# A minibinder at the leucine loop of a reductase-activating protein

A leucine, set in a loop just after a proline, was the landmark of this site on the anaerobic ribonucleoside-triphosphate reductase-activating protein from Bacillales. Around it lay further nonpolar side chains, backbone groups available for hydrogen bonding, and negatively charged aspartates.

Target sequence: MNPVATACILDIRHDSVVDGAGLRSVVFFAGCPHHCPGCHNPESWHEENGRQIDVQAIIDELLDNPLTNVTLSGGEPFSQARAAKIIATACKKAGKDIWVFTGWTKEELLEREDPDELALLFTADTLVDGRFDQNQIDTTPSFRGSTNQRILSRPFS

Starting minibinder, 80 residues: MKVEAEQIGKNRVRVKLYLADPYRPGGFFFVKEKIVSRKELKEVAEYVIRRAKRNNQLLSIELEEFGEDGLSLKIVTQPQ

The predicted pose of the binder on its target:
Amino acid sequence: MNPVATACILDIRHDSVVDGAGLRSVVFFAGCPHHCPGCHNPESWHEENGRQIDVQAIIDELLDNPLTNVTLSGGEPFSQARAAKIIATACKKAGKDIWVFTGWTKEELLEREDPDELALLFTADTLVDGRFDQNQIDTTPSFRGSTNQRILSRPFS
Amino acid sequence: MKVEAEQIGKNRVRVKLYLADPYRPGGFFFVKEKIVSRKELKEVAEYVIRRAKRNNQLLSIELEEFGEDGLSLKIVTQPQ
């Protein structure tokens, strides 16, 4: 087991049909640097609204549900990229596909060149990238809040 | 939640998963179908039972076995 002691999360929600394709267990990370106007969950901006929890405990809870694949969302998963990549890797080894929601764009993440962020990026099967833009609200049934955001399936092109 | 499972071959069980319809009490909508092993089916059943207990839900289980390789299982959970 790779040692990452804890992550700060708001919640783990199970059996969701609205947070990615199929049925998903969702990890909502606490802390977000983007603070998009009109954000659907501004409580996620502040790390102090979350709780510290052992990464292995998160993995154990996700793997206890045999019905779901996994979504990483909440605040900003890339702000805790090392923890998020360990979670994602363990879930993929168990046969679950991984969706990641982020306010960064794929291009921004590539330009940042952070090894943990890149590892998380290339572990994801689907990336929903881009900041919510209230001037471009997407009213269609989709997993994005605004049309500037993209749903990218691996390979990312 | 409703789970319907039917064995379709040696160690191959078709599992259909439904969630409660929020607009129709007692109703369900289809979510997904998957072919799993008998071991995986046991894990699913155990999880659904734990979920029902955790959520204080009514639980109904119908199980039929047909010889060594036949199985039909239906699990339904509903709010009280």
């Amino acid at each position: 087991m790779n040692p990452v002691a804890t992550a700060c999360i708001l919640d783990i929600r199970h059996d969701s049909v609205v947070d990615g394709a199929g049925l998903r267990s969702v990890v909502f990370f606490a802390g977000c640097p983007h603070h998009c106007p009109g954000c659907h969950n501004p409580e996620s901006w502040h790390e102090e609204n979350g709780r510290q929890i052992d990464v292995q405990a998160i993995i154990d809870e996700l793997l206890d549900n045999p019905l779901t694949n996994v979504t990483l969302s909440g605040g900003e998963p890339f702000s805790q990229a090392r923890a998020a990549k360990i979670i994602a890797t363990a879930c993929k080894k168990a046969g679950k596909d991984i969706w990641v929601f982020t306010g960064w764009t794929k291009e921004e993440l590539l330009e940042r060149e952070d090894p943990d962020e890149l590892a998380l990026l290339f572990t994801a099967d689907t990336l929903v990238d881009g900041r919510f833009d209230q001037n471009q609200i997407d009213t269609t049934p989709s997993f994005r809040g605004s049309t500037n955001q993209r749903i990218l399936s691996r390979p990312f092109s | 939640m409703k789970v319907e499972a039917e064995q379709i071959g040696k160690n191959r069980v078709r599992v259909k998963l439904y969630l409660a319809d929020p607009y129709r009490p007692g109703g369900f909508f289809f979510v997904k179908e998957k072919i799993v092993s008998r071991k995986e089916l046991k894990e699913v059943a155990e999880y659904v039972i734990r979920r029902a207990k955790r959520n204080n839900q009514l639980l109904s289980i119908e199980l039929e076995e047909f010889g060594e390789d036949g199985l039909s299982l239906k699990i339904v959970t509903q709010p009280q």

Every structure and binding outcome described here was predicted by computation, and none was measured.

In the starting complex, the target's landmark Leu67 touched the binder's Met1 and Leu17, on strands, and Val44 and Tyr47, on the first helix. The target's Leu23 lay against the binder's sheet, while its Asp64 and Asp15 formed salt bridges with the binder's Arg50 and Arg51, respectively. Each candidate was made by substitution in the running best binder and then compared with it.

## The third strand and the first helix

With Lys32 to Asp, binding was predicted to improve greatly. The lysine, on the binder's third strand, had hydrogen-bonded to the backbone of the target's Leu67, whereas the aspartate settled against the target's Gly22. Nearby, the binder's Val31 also reached Gly22, Lys34 bonded to the backbone of the target's Pro66, and Val48 met Leu67, although Tyr47 lost a hydrogen bond to the target's Asp15. The shorter side chain may have let strand and helix seat more closely. This candidate became the running best.

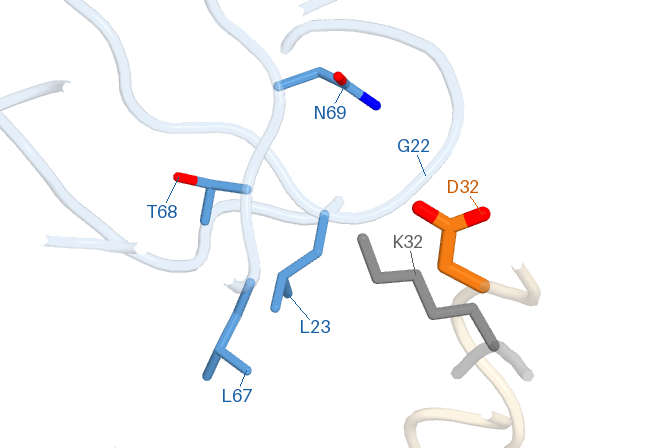
Lys32 to Asp near the target's Gly22, Leu23 and Leu67, with the old side chain in gray, the new one in orange and target residues in blue. Dashes in these pictures mark polar contacts in a single prediction; the description keeps to bonds found in a majority of the models.

Glu43 to Arg was computed to be favorable for binding. On the binder's first helix, the glutamate had only grazed the target's Pro66, but the arginine hydrogen-bonded to the backbone of the target's Leu63. Arginine can donate to a backbone carbonyl as glutamate cannot, and its positive charge may also have suited the neighboring Asp64. The substitution was carried forward, in a complex where the binder's Asp32 also bonded to the backbone of the target's Leu23.

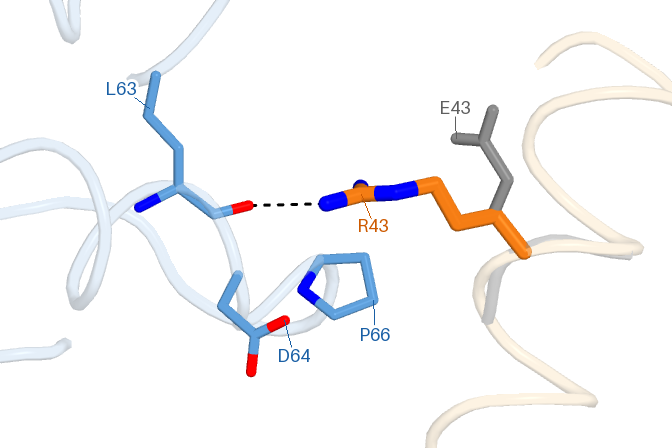
Glu43 to Arg beside the target's Leu63, Asp64 and Pro66.

Against the running best, Tyr47 to Asn was predicted to leave a poorer binder. The tyrosine had stretched from the helix across the target's Asn65, Pro66 and Leu67, with a hydrogen bond to Asn65. Asparagine retained only the proline contact, and the binder's Asp32 lost its backbone bond. A small amide apparently could not replace the broad ring and the hydroxyl at its tip.

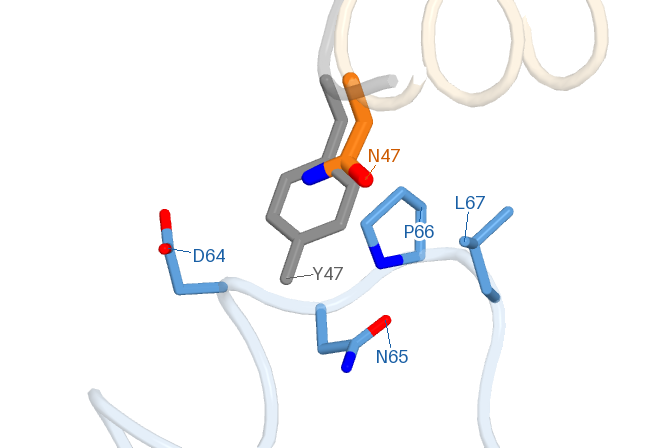
Tyr47 to Asn with the target's Asp64 through Leu67.

## The face of the sheet and its surroundings

The Met1 to Val variant probably bound about as strongly as the running best, according to the prediction. Methionine on the first strand had touched the target's Leu67, while valine found no lasting partner, and the bond from the binder's Asp32 to the target's Leu23 disappeared again. Neither interaction seemed essential in this setting. Met1 was retained.

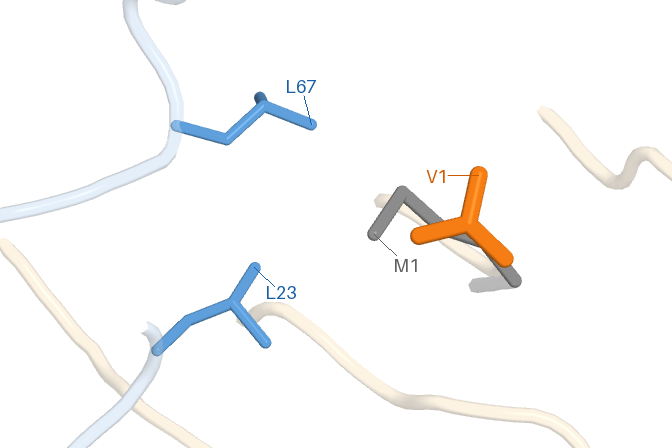
Met1 to Val near the target's Leu23 and Leu67.

For Arg43 to Glu together with Gln57 to Leu, the model expected binding to fall sharply. Position 43 gave up its bond to the target's Leu63 and again merely brushed Pro66, and the binder's Asp32 lost its backbone bond. Position 57, in a binder loop, had no persistent contact as either residue. Undoing the earlier arginine substitution plausibly contributed, but the leucine was never tested alone, so its share remained unknown.

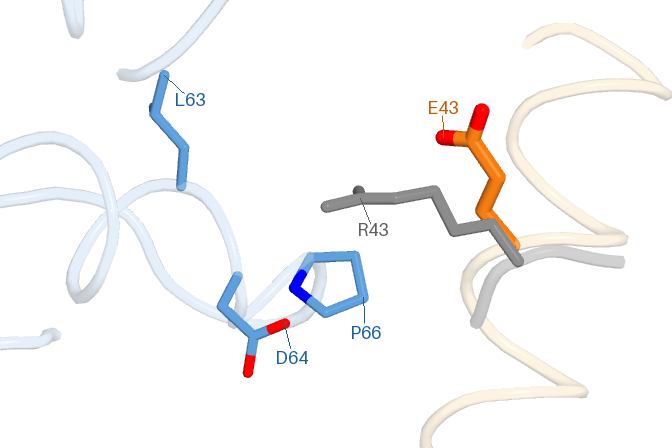
Arg43 to Glu beside the target's Leu63, Asp64 and Pro66.

Predicted binding with Leu19 to Phe worsened greatly. Leucine on the second strand had rested against the target's Leu23; phenylalanine kept that contact and extended to the target's Asp15 and Val17. The added contacts did not explain the decline, although a rigid ring may have crowded the site or shielded the aspartate from water.

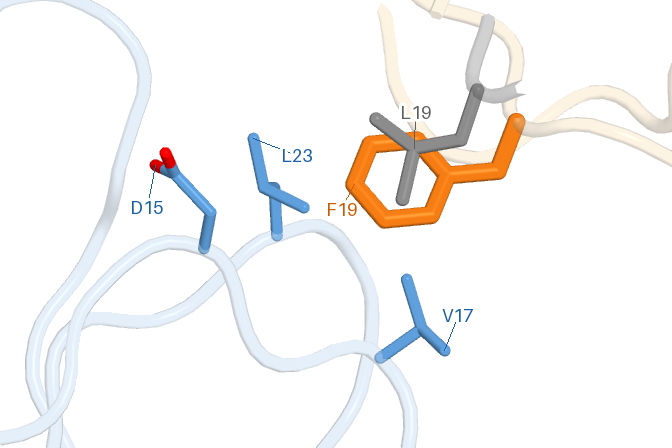
Leu19 to Phe with the target's Asp15, Val17 and Leu23.

The pairing of Asp32 to Glu with Lys34 to Arg was modelled as unfavorable. Glutamate, only a methylene longer, skimmed the target's Gly22 and Leu23 without the aspartate's close fit or hydrogen bond. Further along the third strand, arginine kept the bond to the target's Pro66 backbone and added both bonding and packing at Leu67. The binder's Phe29 gained contact with the target's Val17, but its Val31 left Gly22 and its Val48 left Leu67. The loosening at position 32 was a plausible cause, though this candidate could not separate the substitutions. Neither was kept.

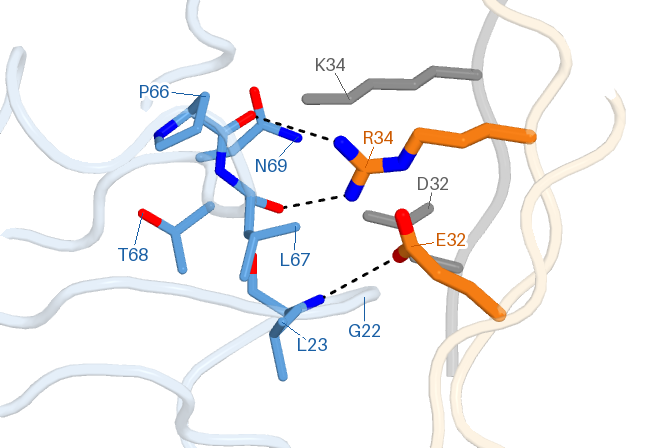
Asp32 to Glu and Lys34 to Arg near the target's Gly22, Leu23, Pro66 and Leu67.

## Where helix and sheet meet the target's loops

Set against the running best, Val44 to Tyr was predicted to give a weaker binder. Both side chains lay against the target's Pro66 and Leu67 from the helix. The binder's Lys34 moved its backbone bond from Pro66 to Leu67, and Asp32 lost its bond to the target's Leu23. These shifts offered no clear explanation, but the stiff ring may have been awkward to accommodate.

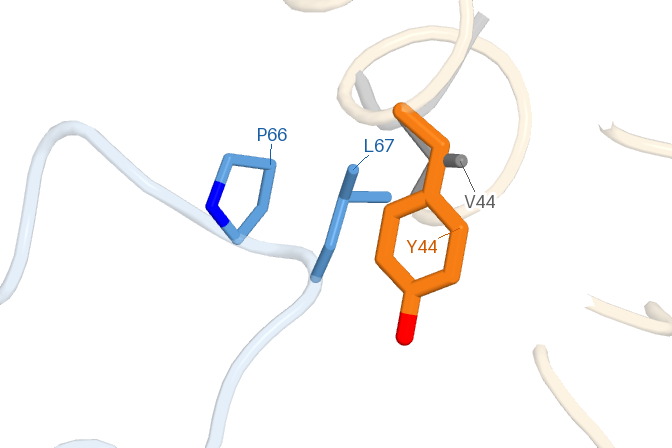
Val44 to Tyr beside the target's Pro66 and Leu67.

The variant combining Val31 to Ala and Val44 to Met probably bound more strongly, as modelled. On the third strand, alanine largely withdrew from the target's Val17, Gly22 and Leu23, while methionine preserved the helix's contacts with Pro66 and Leu67. The binder's Phe29 now met Val17, its Asp32 nestled against Leu23, and its Lys34 switched its backbone bond from Pro66 to Leu67. A smaller residue on the strand and a flexible one on the helix may have let their neighbors settle, although neither could be credited alone. Both entered the running best.

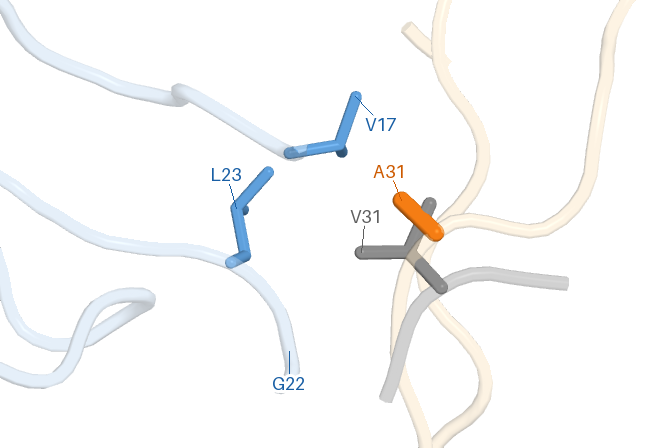
Val31 to Ala with the target's Val17, Gly22 and Leu23.

For Asp32 to Trp, binding was expected to drop steeply. The aspartate had fitted against the target's Gly22 and Leu23 and bonded to the Leu23 backbone. Tryptophan still touched Leu23 but left Gly22, leaning on the target's Leu67 and bonding to its backbone, while the binder's Lys34 lost its own bond there. Like the original lysine, it seemed too long for the niche beside the glycine.

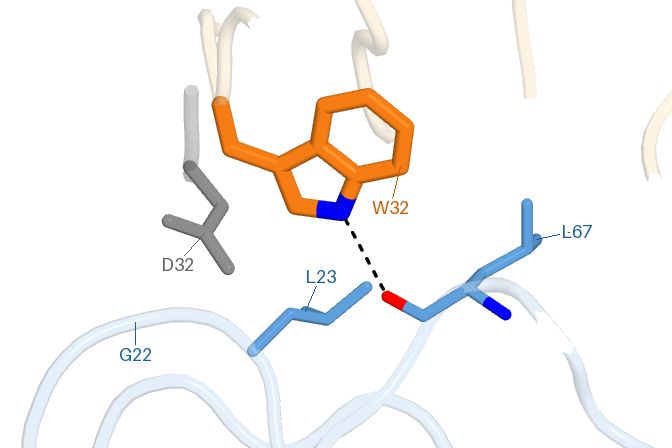
Asp32 to Trp near the target's Gly22, Leu23 and Leu67.

Binding with Tyr47 to Ile was computed to worsen markedly. The tyrosine by then spanned the target's Asp64 through Leu67 and bonded to Asn65, whereas isoleucine reached only Pro66. Since polar asparagine had shrunk to the same contact, the position appeared to depend on reach and shape, and perhaps on the hydroxyl, more than on hydrophobicity alone.

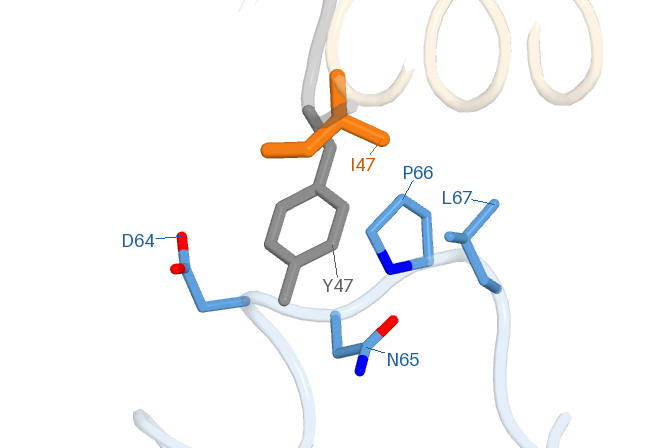
Tyr47 to Ile with the target's Asp64 through Leu67.

Leu17 to Ile had essentially no effect on predicted binding. The leucine, on the binder's second strand, had touched the target's Leu67, and its isomer touched Leu23 as well. The nonpolar patch apparently accepted either branching pattern, and the running best kept Leu17.

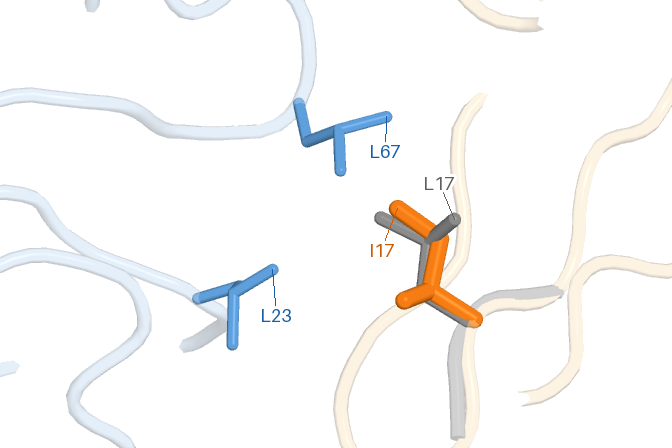
Leu17 to Ile beside the target's Leu23 and Leu67.

## The acidic rim

Relative to the running best, Met1 to Leu with Tyr47 to Asp was predicted to leave a far poorer binder. Leucine maintained the contact with the target's Leu67, but aspartate kept only Pro66 of the tyrosine's partners. The binder's Met44 lost the proline, its Arg50 lost the salt bridge to the target's Asp64, and its Arg51 swung from the target's Asp15 to Asp64. The binder's Leu17 meanwhile gained contact with Leu23. Replacing the ring with a negative charge near acidic target residues was the likelier cause, although neither substitution was isolated.

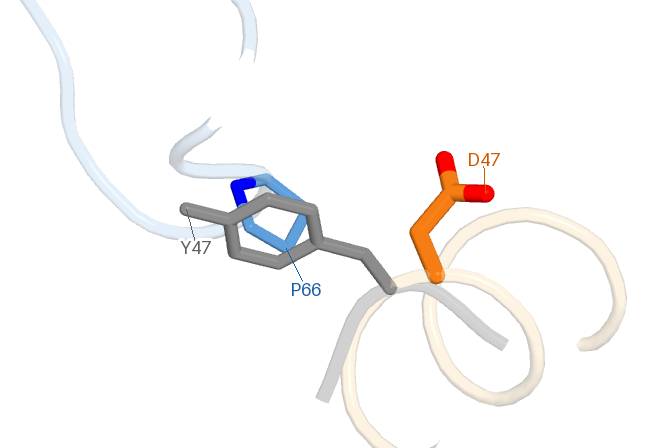
Tyr47 to Asp beside the target's Pro66, with the old binder laid onto the new pose.

The variant with Tyr47 to Gln and Arg50 to Tyr probably bound much less strongly, the computation indicated. Glutamine touched the target's Pro66 and bonded to the Asp64 backbone, but gave up Asn65 and Leu67. Tyrosine at position 50, a helical turn away, made no stable contact in place of the salt bridge. The binder's Arg51 again left the target's Asp15 for Asp64, also touching Asn65. The lost ring and the lost charge could both have mattered.

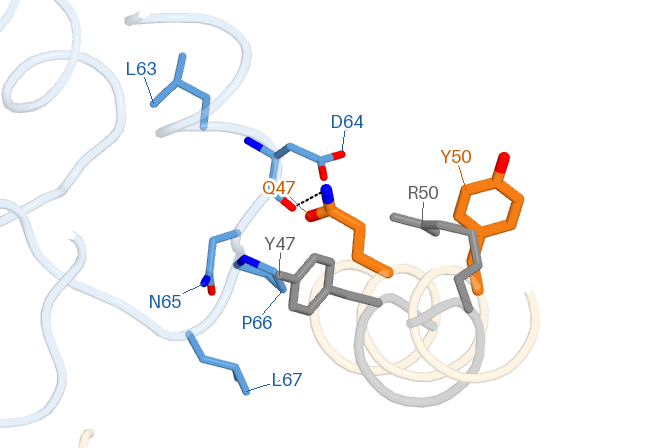
Tyr47 to Gln and Arg50 to Tyr with the target's Leu63 through Leu67.

## The strands around the target's Leu67

For Lys34 to Met, the model expected binding to hold roughly steady. The lysine had bonded to the backbone of the target's Leu67, a residue that methionine scarcely reached. That hydrogen bond seemed to contribute little, perhaps because water could satisfy the same groups. Lys34 stayed in place.

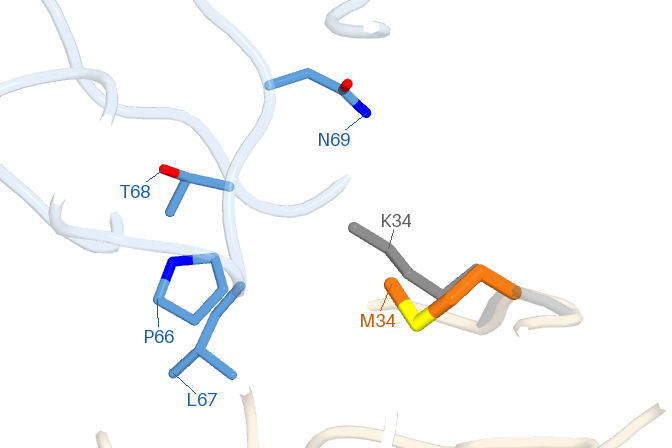
Lys34 to Met near the target's Pro66 through Asn69.

Modelled binding with Lys34 to Arg also held. Arginine reproduced the lysine's bond to the target's Leu67 backbone and was not adopted. Its neutrality pointed toward glutamate as the liability in the earlier pairing of positions 32 and 34, although the running best had changed in between.

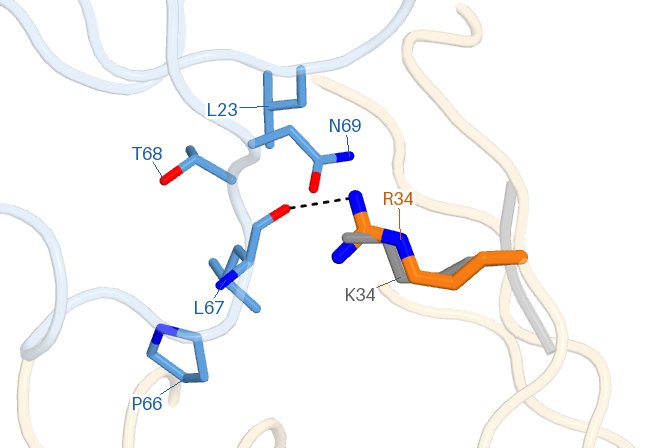
Lys34 to Arg with the target's Leu23 and Pro66 through Asn69.

Met1 to Tyr was predicted to be unfavorable for binding. Tyrosine preserved the contact with the target's Leu67 and also touched and hydrogen-bonded to the target's Asp15. These gains did not account for the outcome. One possibility was that the ring intruded on an aspartate already paired with the binder's Arg51.

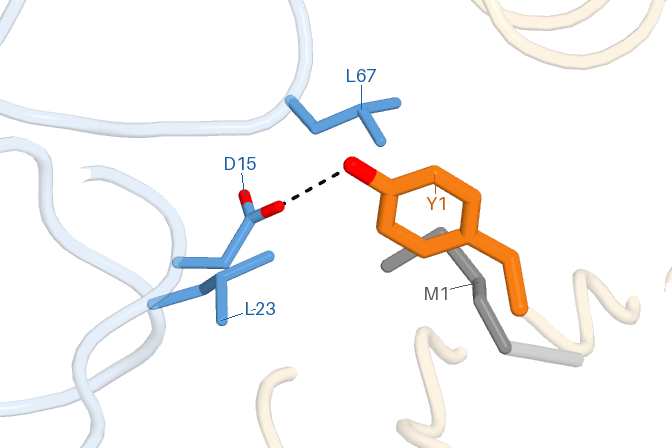
Met1 to Tyr near the target's Asp15, Leu23 and Leu67.

Against the running best, Asp32 to Tyr was predicted to produce a much poorer binder. Like tryptophan, tyrosine lay against the target's Leu23 and Leu67 and bonded to the Leu67 backbone. The Gly22 contact and the Leu23 backbone bond vanished, as did the bond from the binder's Lys34 to Leu67. The repeated pattern suggested that this niche suited a short side chain.

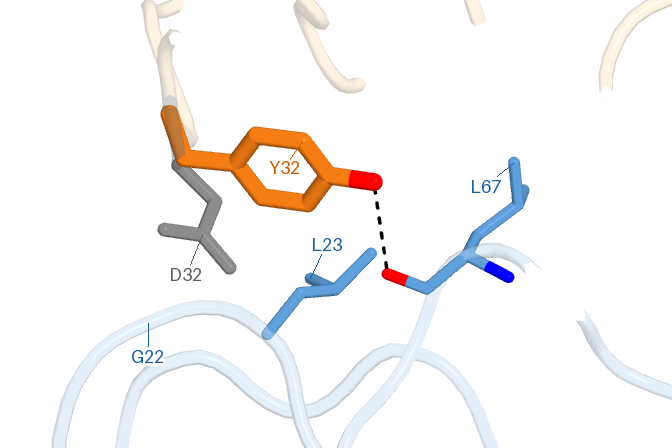
Asp32 to Tyr beside the target's Gly22, Leu23 and Leu67.

## The interface as a whole

The best design overall carried Val31 to Ala, Lys32 to Asp, Glu43 to Arg and Val44 to Met. It was predicted to bind far better than the start, and its interface was modelled with confidence.

Final sequence: MKVEAEQIGKNRVRVKLYLADPYRPGGFFFADEKIVSRKELKRMAEYVIRRAKRNNQLLSIELEEFGEDGLSLKIVTQPQ

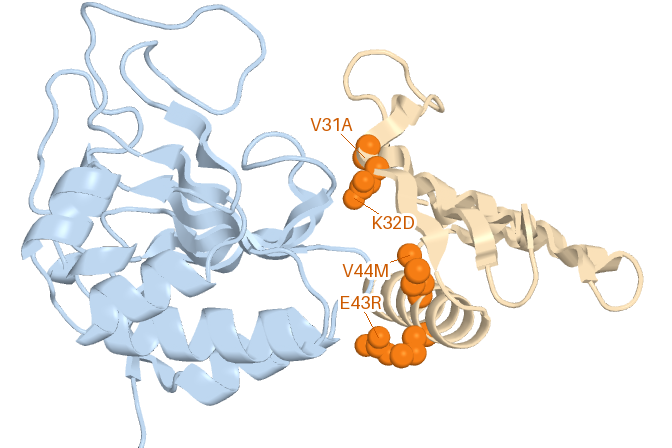
The whole final complex, with the target in pale blue, the binder in pale orange and the side chains that differ from the start as orange spheres.

The predictions favored a binder that surrounded the target's Pro66 and Leu67 with nonpolar side chains and fitted closely at its Gly22 and Leu23. The clearest preferences on the binder were for tyrosine at 47, spanning the loop and bonding to the target's Asn65, for a short aspartate at 32, and for leucine over phenylalanine at 19. Alanine at 31 and methionine at 44 were favored as a pair. Arginine was preferred to glutamate at 43, although in the final complex it rested on the target's Pro66 without its earlier backbone bond. The binder's Arg50 and Arg51 complemented the target's Asp64 and Asp15, but their separate worth was untested. Position 34 was tolerant, and positions 1 and 17 accepted the aliphatic replacements tried singly.

The predictions argued against aromatic rings at binder positions 1, 19, 32 and 44, against longer side chains at 32, and against smaller replacements for Tyr47. At this site, they favored a side chain of fitting size and shape over one that simply touched more of the target.